Researcher: The target is ribosomal-protein-serine acetyltransferase from Gammaproteobacteria, possibly just one domain of it: MTETIKVSESLELHAVAESHVTPLYQLICKNKTWLQQSLNWPQFVQSEEDTRKTVQGNVMLHQRGYAKMFMIFKEDELIGVISFNRIEPLNKTAEIGYWLDESHPGAGDHFSGAAGIDSSLRSVW

The starting binder is a nanobody: QVQLAESGGGLVQAGGSLRLSCAASGRLPSDALMGWFRQAPGKERDFVAGIKLADDKTYYADSVKGRFTITRDNYKNTLYLQMDSLKPEDTAVYYCKGDTRSNGFVNSDVVWGQGTLVTVSS

Computed backbone of the complex, before any changes:
Amino acid sequence: MTETIKVSESLELHAVAESHVTPLYQLICKNKTWLQQSLNWPQFVQSEEDTRKTVQGNVMLHQRGYAKMFMIFKEDELIGVISFNRIEPLNKTAEIGYWLDESHPGAGDHFSGAAGIDSSLRSVW
Amino acid sequence: QVQLAESGGGLVQAGGSLRLSCAASGRLPSDALMGWFRQAPGKERDFVAGIKLADDKTYYADSVKGRFTITRDNYKNTLYLQMDSLKPEDTAVYYCKGDTRSNGFVNSDVVWGQGTLVTVSS
């Protein structure tokens, strides 16, 4: 079952799945230089197998509710990732992180600002 | 919060060897991403070597493959960088870095050490 969340008419979130490994690895490689400037994990992605292991791990975390990772699609194109980590159901809190393909900066307006993200994504909890 | 302290830097002649240590104070999560970065004068901080604590898989920048080896000692809670066949271009401040909260794609909880200077003379 594919969990999907509509963010806008052109943007959807799709729960992380094995089918995402190859396009995600390609997207990471395209954006690796700038991602490495602020994030640690890009250094640890040197083959598609590295991405596969991370996808598989996050499928498990998503299934168990410990973290929820979504691929960000603009129409049918994978353009980024958003993740809800350290989910605390009793307090309805989580830590949110995301990144977008550098050629799609306008989509970021939907994910910046806690009030906007919090209201549209509360169903994730 | 984990703190990291590097040691082992110094002056060494080209072709020589040096071993850097990074002692962690506090508990490291079993899935932490640990590594070494370096910053040469006038340059940005560059990745050198890394290790995933979950499975001990190691990762190296192309410029150091075959010359540098990252290892760790769980008992001492310490990360090592063995640097062999040193070249003048390896001269830099070397930093230990830990990321104790990465899910591999988005979030990081990064800790840096203070750095240790390595100078390689010709």

Where is the site?

Modeller: It spans target helices bearing Trp41, Phe44 and Thr54, strands bearing Val81, Ser83 and Trp99, and nearby loops. Numbering is sequential along each chain, with no antibody scheme. All structures and outcomes here are computed predictions, not assay results. The starting nanobody has no reliable pose, so what its residues touch is unknown.

Researcher: Is Y59L in the binder's CDR2 loop, with G104S in CDR3, predicted to favour binding?

Modeller: No, the pair is predicted to be unfavourable. This mutant also lacks a reliable pose, so no contact explains why.

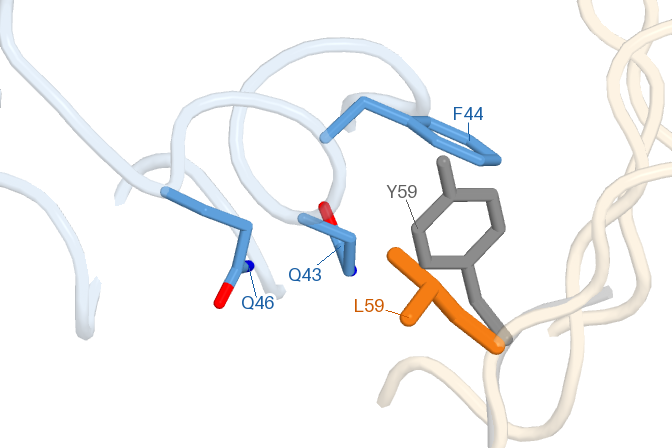
Y59L is overlaid near target Gln43, Phe44 and Gln46, with the old side chain gray, the new one orange and target residues blue. Dashes in these pictures mark polar contacts in a single prediction; some don't hold up in repeat predictions, and the text doesn't count them.

Researcher: Could L33W in CDR1, with I51F, D55R and Y59N in CDR2, give a tighter modelled hold?

Modeller: No, the predicted hold is looser. These replacements add bulk and reverse a charge, but their effects cannot be separated.

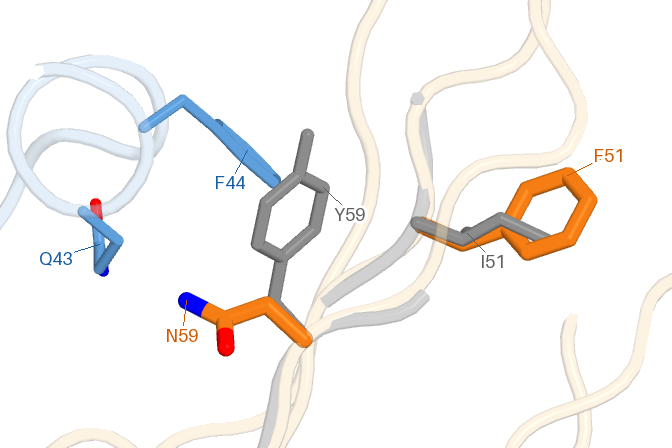
Y59N and I51F are overlaid near target Gln43 and Phe44.

Researcher: Could G50I and Y59Q in CDR2 cost some predicted grip?

Modeller: Yes, the modelled grip loosens. Isoleucine may crowd the space that glycine leaves free, though without a dependable pose that is conjecture.

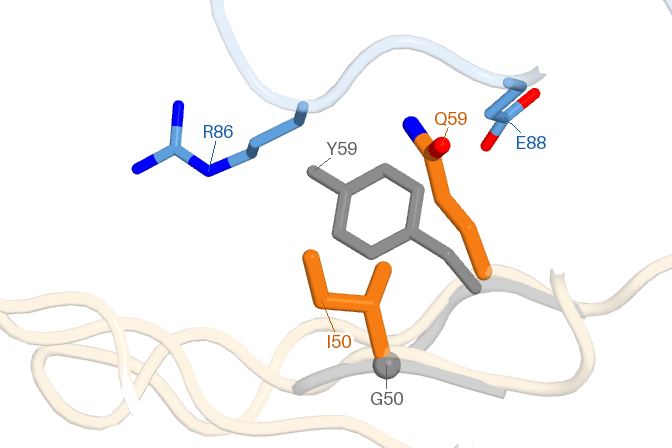
Y59Q and G50I are overlaid near target Arg86 and Glu88.

Researcher: Are I51W and K52I in CDR2, with G104I and F105N in CDR3, expected to be favourable?

Modeller: No, they are computed to be unfavourable. CDR3 gives up a flexible glycine and an aromatic ring, but the placement is too uncertain to blame either.

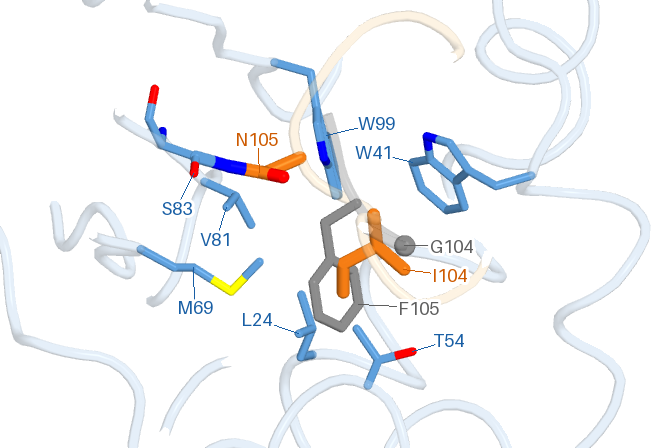
F105N and G104I appear with target Leu24, Trp41, Met69 and Trp99.

Researcher: Could Y59M alone tighten the predicted hold?

Modeller: No, the modelled hold stays similar. Binder Met59 rests against target Phe44 and Gln46, as suits a flexible, nonpolar side chain, but it brings no clear gain and is not kept.

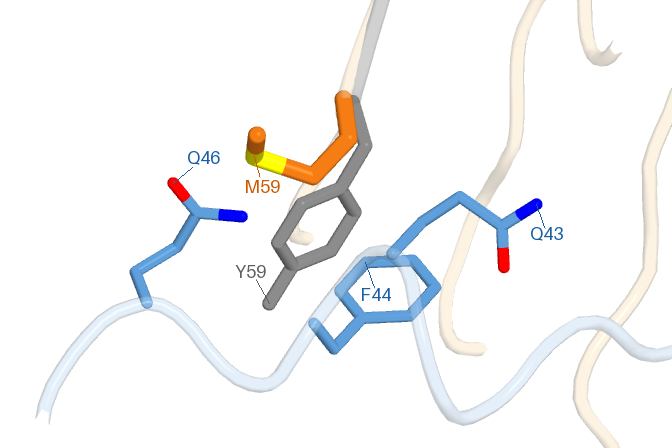
Y59M is overlaid near target Gln43, Phe44 and Gln46.

Researcher: Could N103S in CDR3 weaken the computed grip?

Modeller: Yes, the predicted grip loosens. As this is a lone replacement, serine itself seems a poorer fit than asparagine. It may be too short, though there are no trustworthy contacts to confirm that.

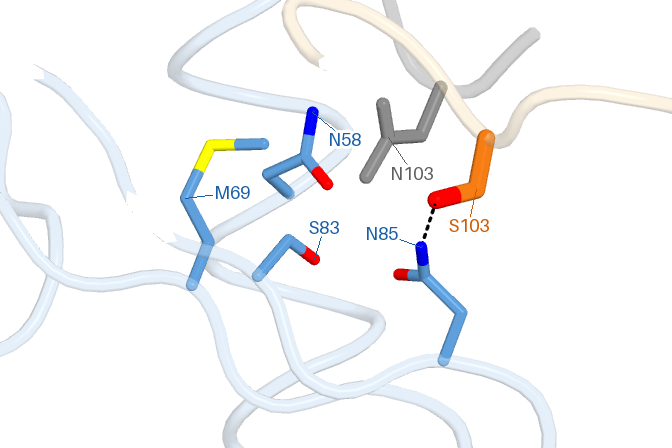
N103S appears with target Asn58, Met69, Ser83 and Asn85.

Researcher: Is L33V in CDR1, with N103S, V106L and S108E in CDR3, favourable in the predictions?

Modeller: No, it comes out unfavourable, with no settled pose. N103S may contribute, given its effect alone, but that does not clear the others.

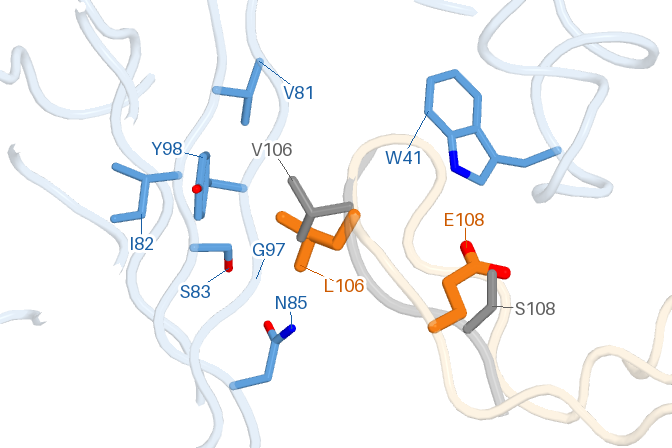
V106L and S108E appear with target Trp41, Val81, Ser83 and Tyr98.

Researcher: Could R101Q, N103T, F105L and V106Q, all in CDR3, give a firmer modelled hold?

Modeller: No, a looser hold is predicted. The loop loses a positive charge and a ring, and a nonpolar position turns polar. Which change matters is unresolved.

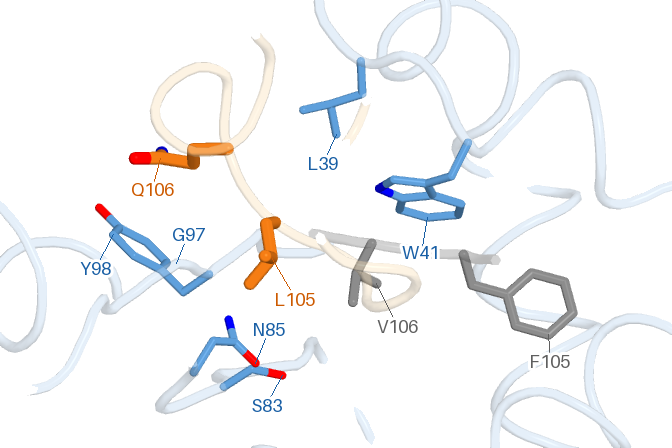
F105L and V106Q are overlaid near target Leu39, Trp41, Ser83 and Tyr98.

Researcher: Could M34I in CDR1 cost the binder some expected grip?

Modeller: No, the predicted grip stays as before. One hydrophobic side chain stands in for another, the pose remains uncertain, and the replacement is not carried forward.

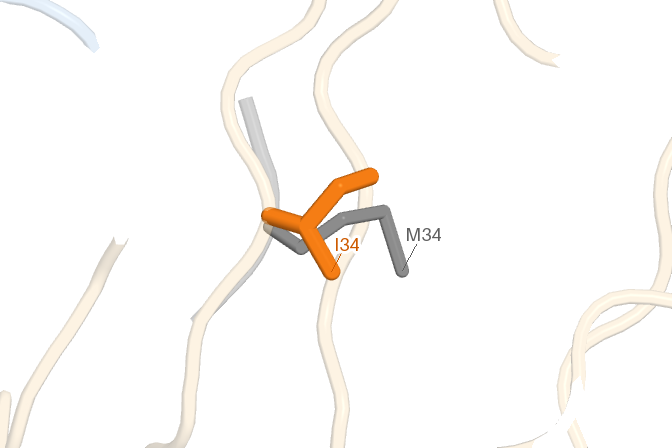
M34I appears with no target residue near enough to draw.

Researcher: Are K52W in CDR2 and F105W in CDR3 predicted to favour binding?

Modeller: No, they are modelled as unfavourable. Tryptophan offers a broad surface but needs room, and no reliable structure shows whether either ring has it.

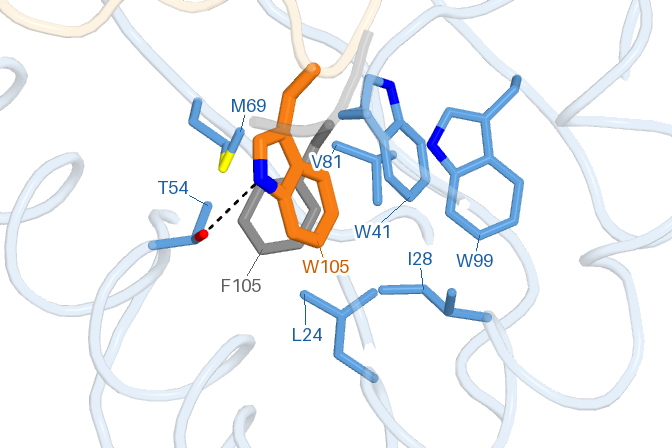
F105W appears with target Leu24, Ile28, Trp41 and Met69.

Researcher: Could T100I and R101W in CDR3 tighten the computed hold?

Modeller: No, the predicted hold is much the same. The added hydrophobic surface yields no settled pose, and the starting nanobody remains the best design so far.

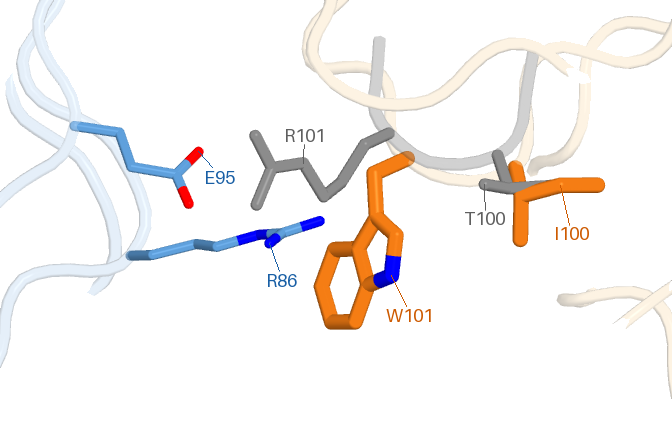
R101W and T100I appear with target Arg86 and Glu95.

Researcher: Could K52Y in CDR2, with T100P, S102T and G104D in CDR3, cost some modelled grip?

Modeller: Yes, the grip is predicted to loosen. Adding proline and removing glycine may restrict the loop's shape, but there are no firm contacts to judge by.

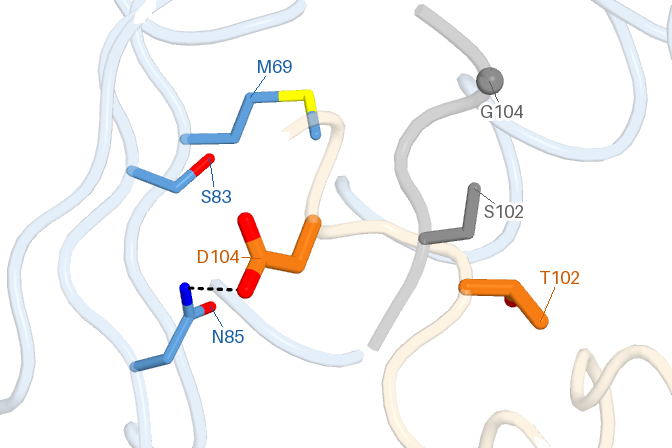
G104D and S102T are overlaid near target Met69, Ser83 and Asn85.

Researcher: Is L53F in CDR2, with N103Y, G104S and F105Y in CDR3, expected to be favourable?

Modeller: Yes, it is predicted to be favourable, and this mutant becomes the best design so far. Binder Tyr105 nestles among target Leu24, Ile28, Trp41, Val45, Thr51, Thr54 and Met69. It hydrogen-bonds to both threonines and has a backbone hydrogen bond with target Trp99. Tyrosine plausibly suits this pocket by pairing a ring for the nonpolar walls with a hydroxyl for the polar groups.

Binder Tyr103 lies against target Leu61, Ala67 and Asn85. Backbone hydrogen bonds link it to target Asn58, and binder Ser104 to target Ser83. Binder Phe53 makes no lasting contact. No single replacement can take the credit, and G104S also belongs to an earlier, unfavourable pair.

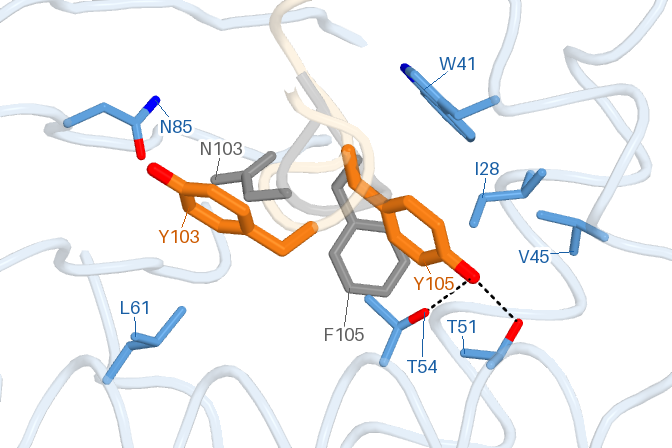
F105Y and N103Y appear with target Trp41, Thr51, Thr54, Leu61 and Asn85.

Researcher: In that design, Ser102 in the binder's CDR3 only grazes target Trp41. Could S102G give a tighter predicted hold?

Modeller: Yes, the modelled hold tightens, and the replacement is kept. Gly102 still only brushes Trp41, but binder Asp99 gains a hydrogen bond to target Asn40. Glycine permits backbone angles that serine disfavours, so it may let the loop settle better.

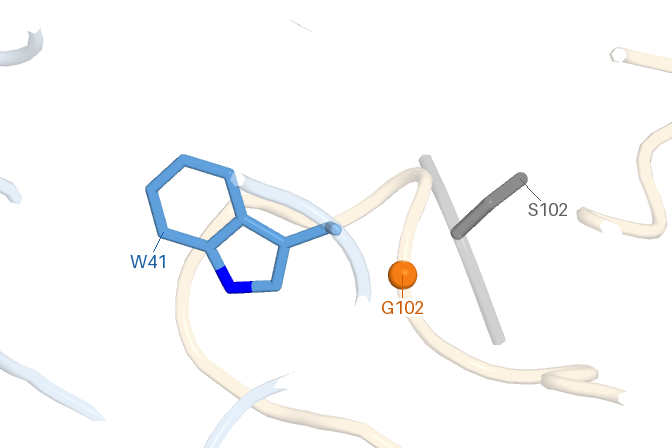
S102G appears beside target Trp41.

Researcher: Binder Met34 in CDR1 has only glancing contact with target Phe44, while Lys97 in CDR3 presses against target Asn40 and hydrogen-bonds to it. Could M34V and K97L cost some computed grip?

Modeller: No, the predicted grip tightens greatly, and both are carried forward. Val34 still scarcely reaches Phe44, and Leu97 lies against Asn40 without the hydrogen bond. The binder's framework Phe47 now meets target Phe44, while its Tyr105 loses the bond to target Thr54.

These contacts do not fully explain so large a gain. Shorter, nonpolar side chains may let the surfaces fit more closely, and leucine may avoid the cost of burying a charge, but neither replacement is tested alone.

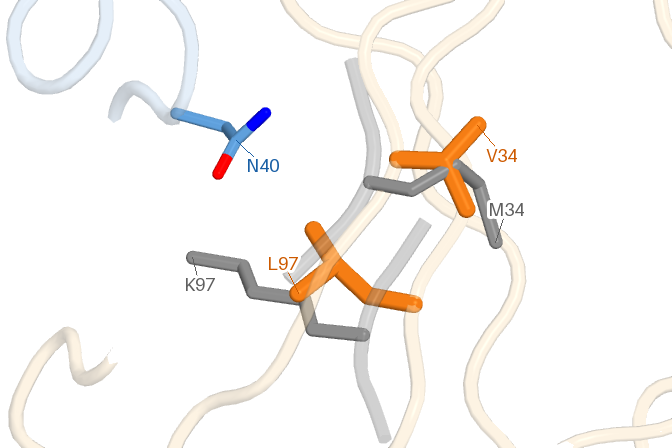
K97L and M34V appear with target Asn40.

Researcher: Binder Leu33 in CDR1 leans on target Trp41 and Phe44. Val106 in CDR3 sits against target Val81, Ile82, Ser83, Gly97, Tyr98 and Trp99. Are L33Q and V106T predicted to be favourable?

Modeller: No, they are computed to be strongly unfavourable. Gln33 keeps Phe44 and gains a backbone hydrogen bond with target Asn40, but loses Trp41. Thr106 hydrogen-bonds to Ser83 and has a backbone bond with Trp41, but no longer packs against Ser83 or Trp99.

Elsewhere, binder Glu44 and Arg45 gain hydrogen bonds to target Gln37, binder Lys52 replaces Phe47 against target Phe44, and binder Arg101 parts from the like-charged target Arg86. The new bonds probably fail to repay the lost hydrophobic packing and the cost of stripping water from polar groups. Either replacement, or both, could be responsible.

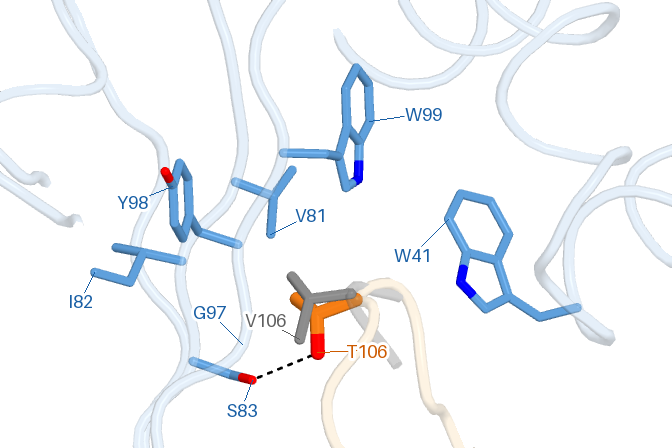
V106T appears with target Trp41, Val81, Ser83, Tyr98 and Trp99.

Researcher: Which design is best overall?

Modeller: The one carrying M34V, L53F, K97L, S102G, N103Y, G104S and F105Y. It has a confidently modelled interface and is predicted to bind far better than the start: QVQLAESGGGLVQAGGSLRLSCAASGRLPSDALVGWFRQAPGKERDFVAGIKFADDKTYYADSVKGRFTITRDNYKNTLYLQMDSLKPEDTAVYYCLGDTRGYSYVNSDVVWGQGTLVTVSS

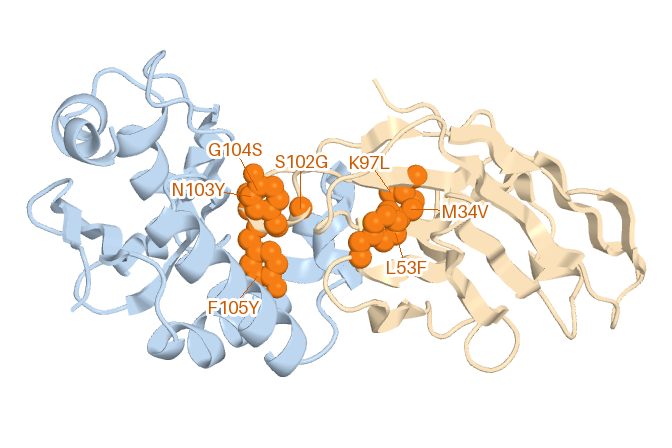
The whole final complex shows the target in pale blue and the binder in pale orange, with side chains that differ from the start as orange spheres.

Researcher: What does this target want from a binder?

Modeller: The predictions favour an interface carried mainly by CDR3, with Tyr105 in the largely hydrophobic pocket, Val106 against the strands and Tyr103 on target Leu61. They also favour flexible glycine at binder position 102 and the nonpolar pair Val34 and Leu97. Binder Leu33, Phe47 and Tyr59 supply nonpolar or aromatic surfaces around target Phe44.

Polar contacts complete the modelled interface, though their individual worth is untested. Binder Asp55, Lys57 and Arg101 form salt bridges with target Lys53, Asp50 and Glu95, respectively, and binder Asp99, Ser104, Asn107 and Ser108 add hydrogen bonds.

The predictions argue against serine at binder position 103, tryptophans at 52 and 105 together, and above all making 33 and 106 polar together, even when that adds hydrogen bonds.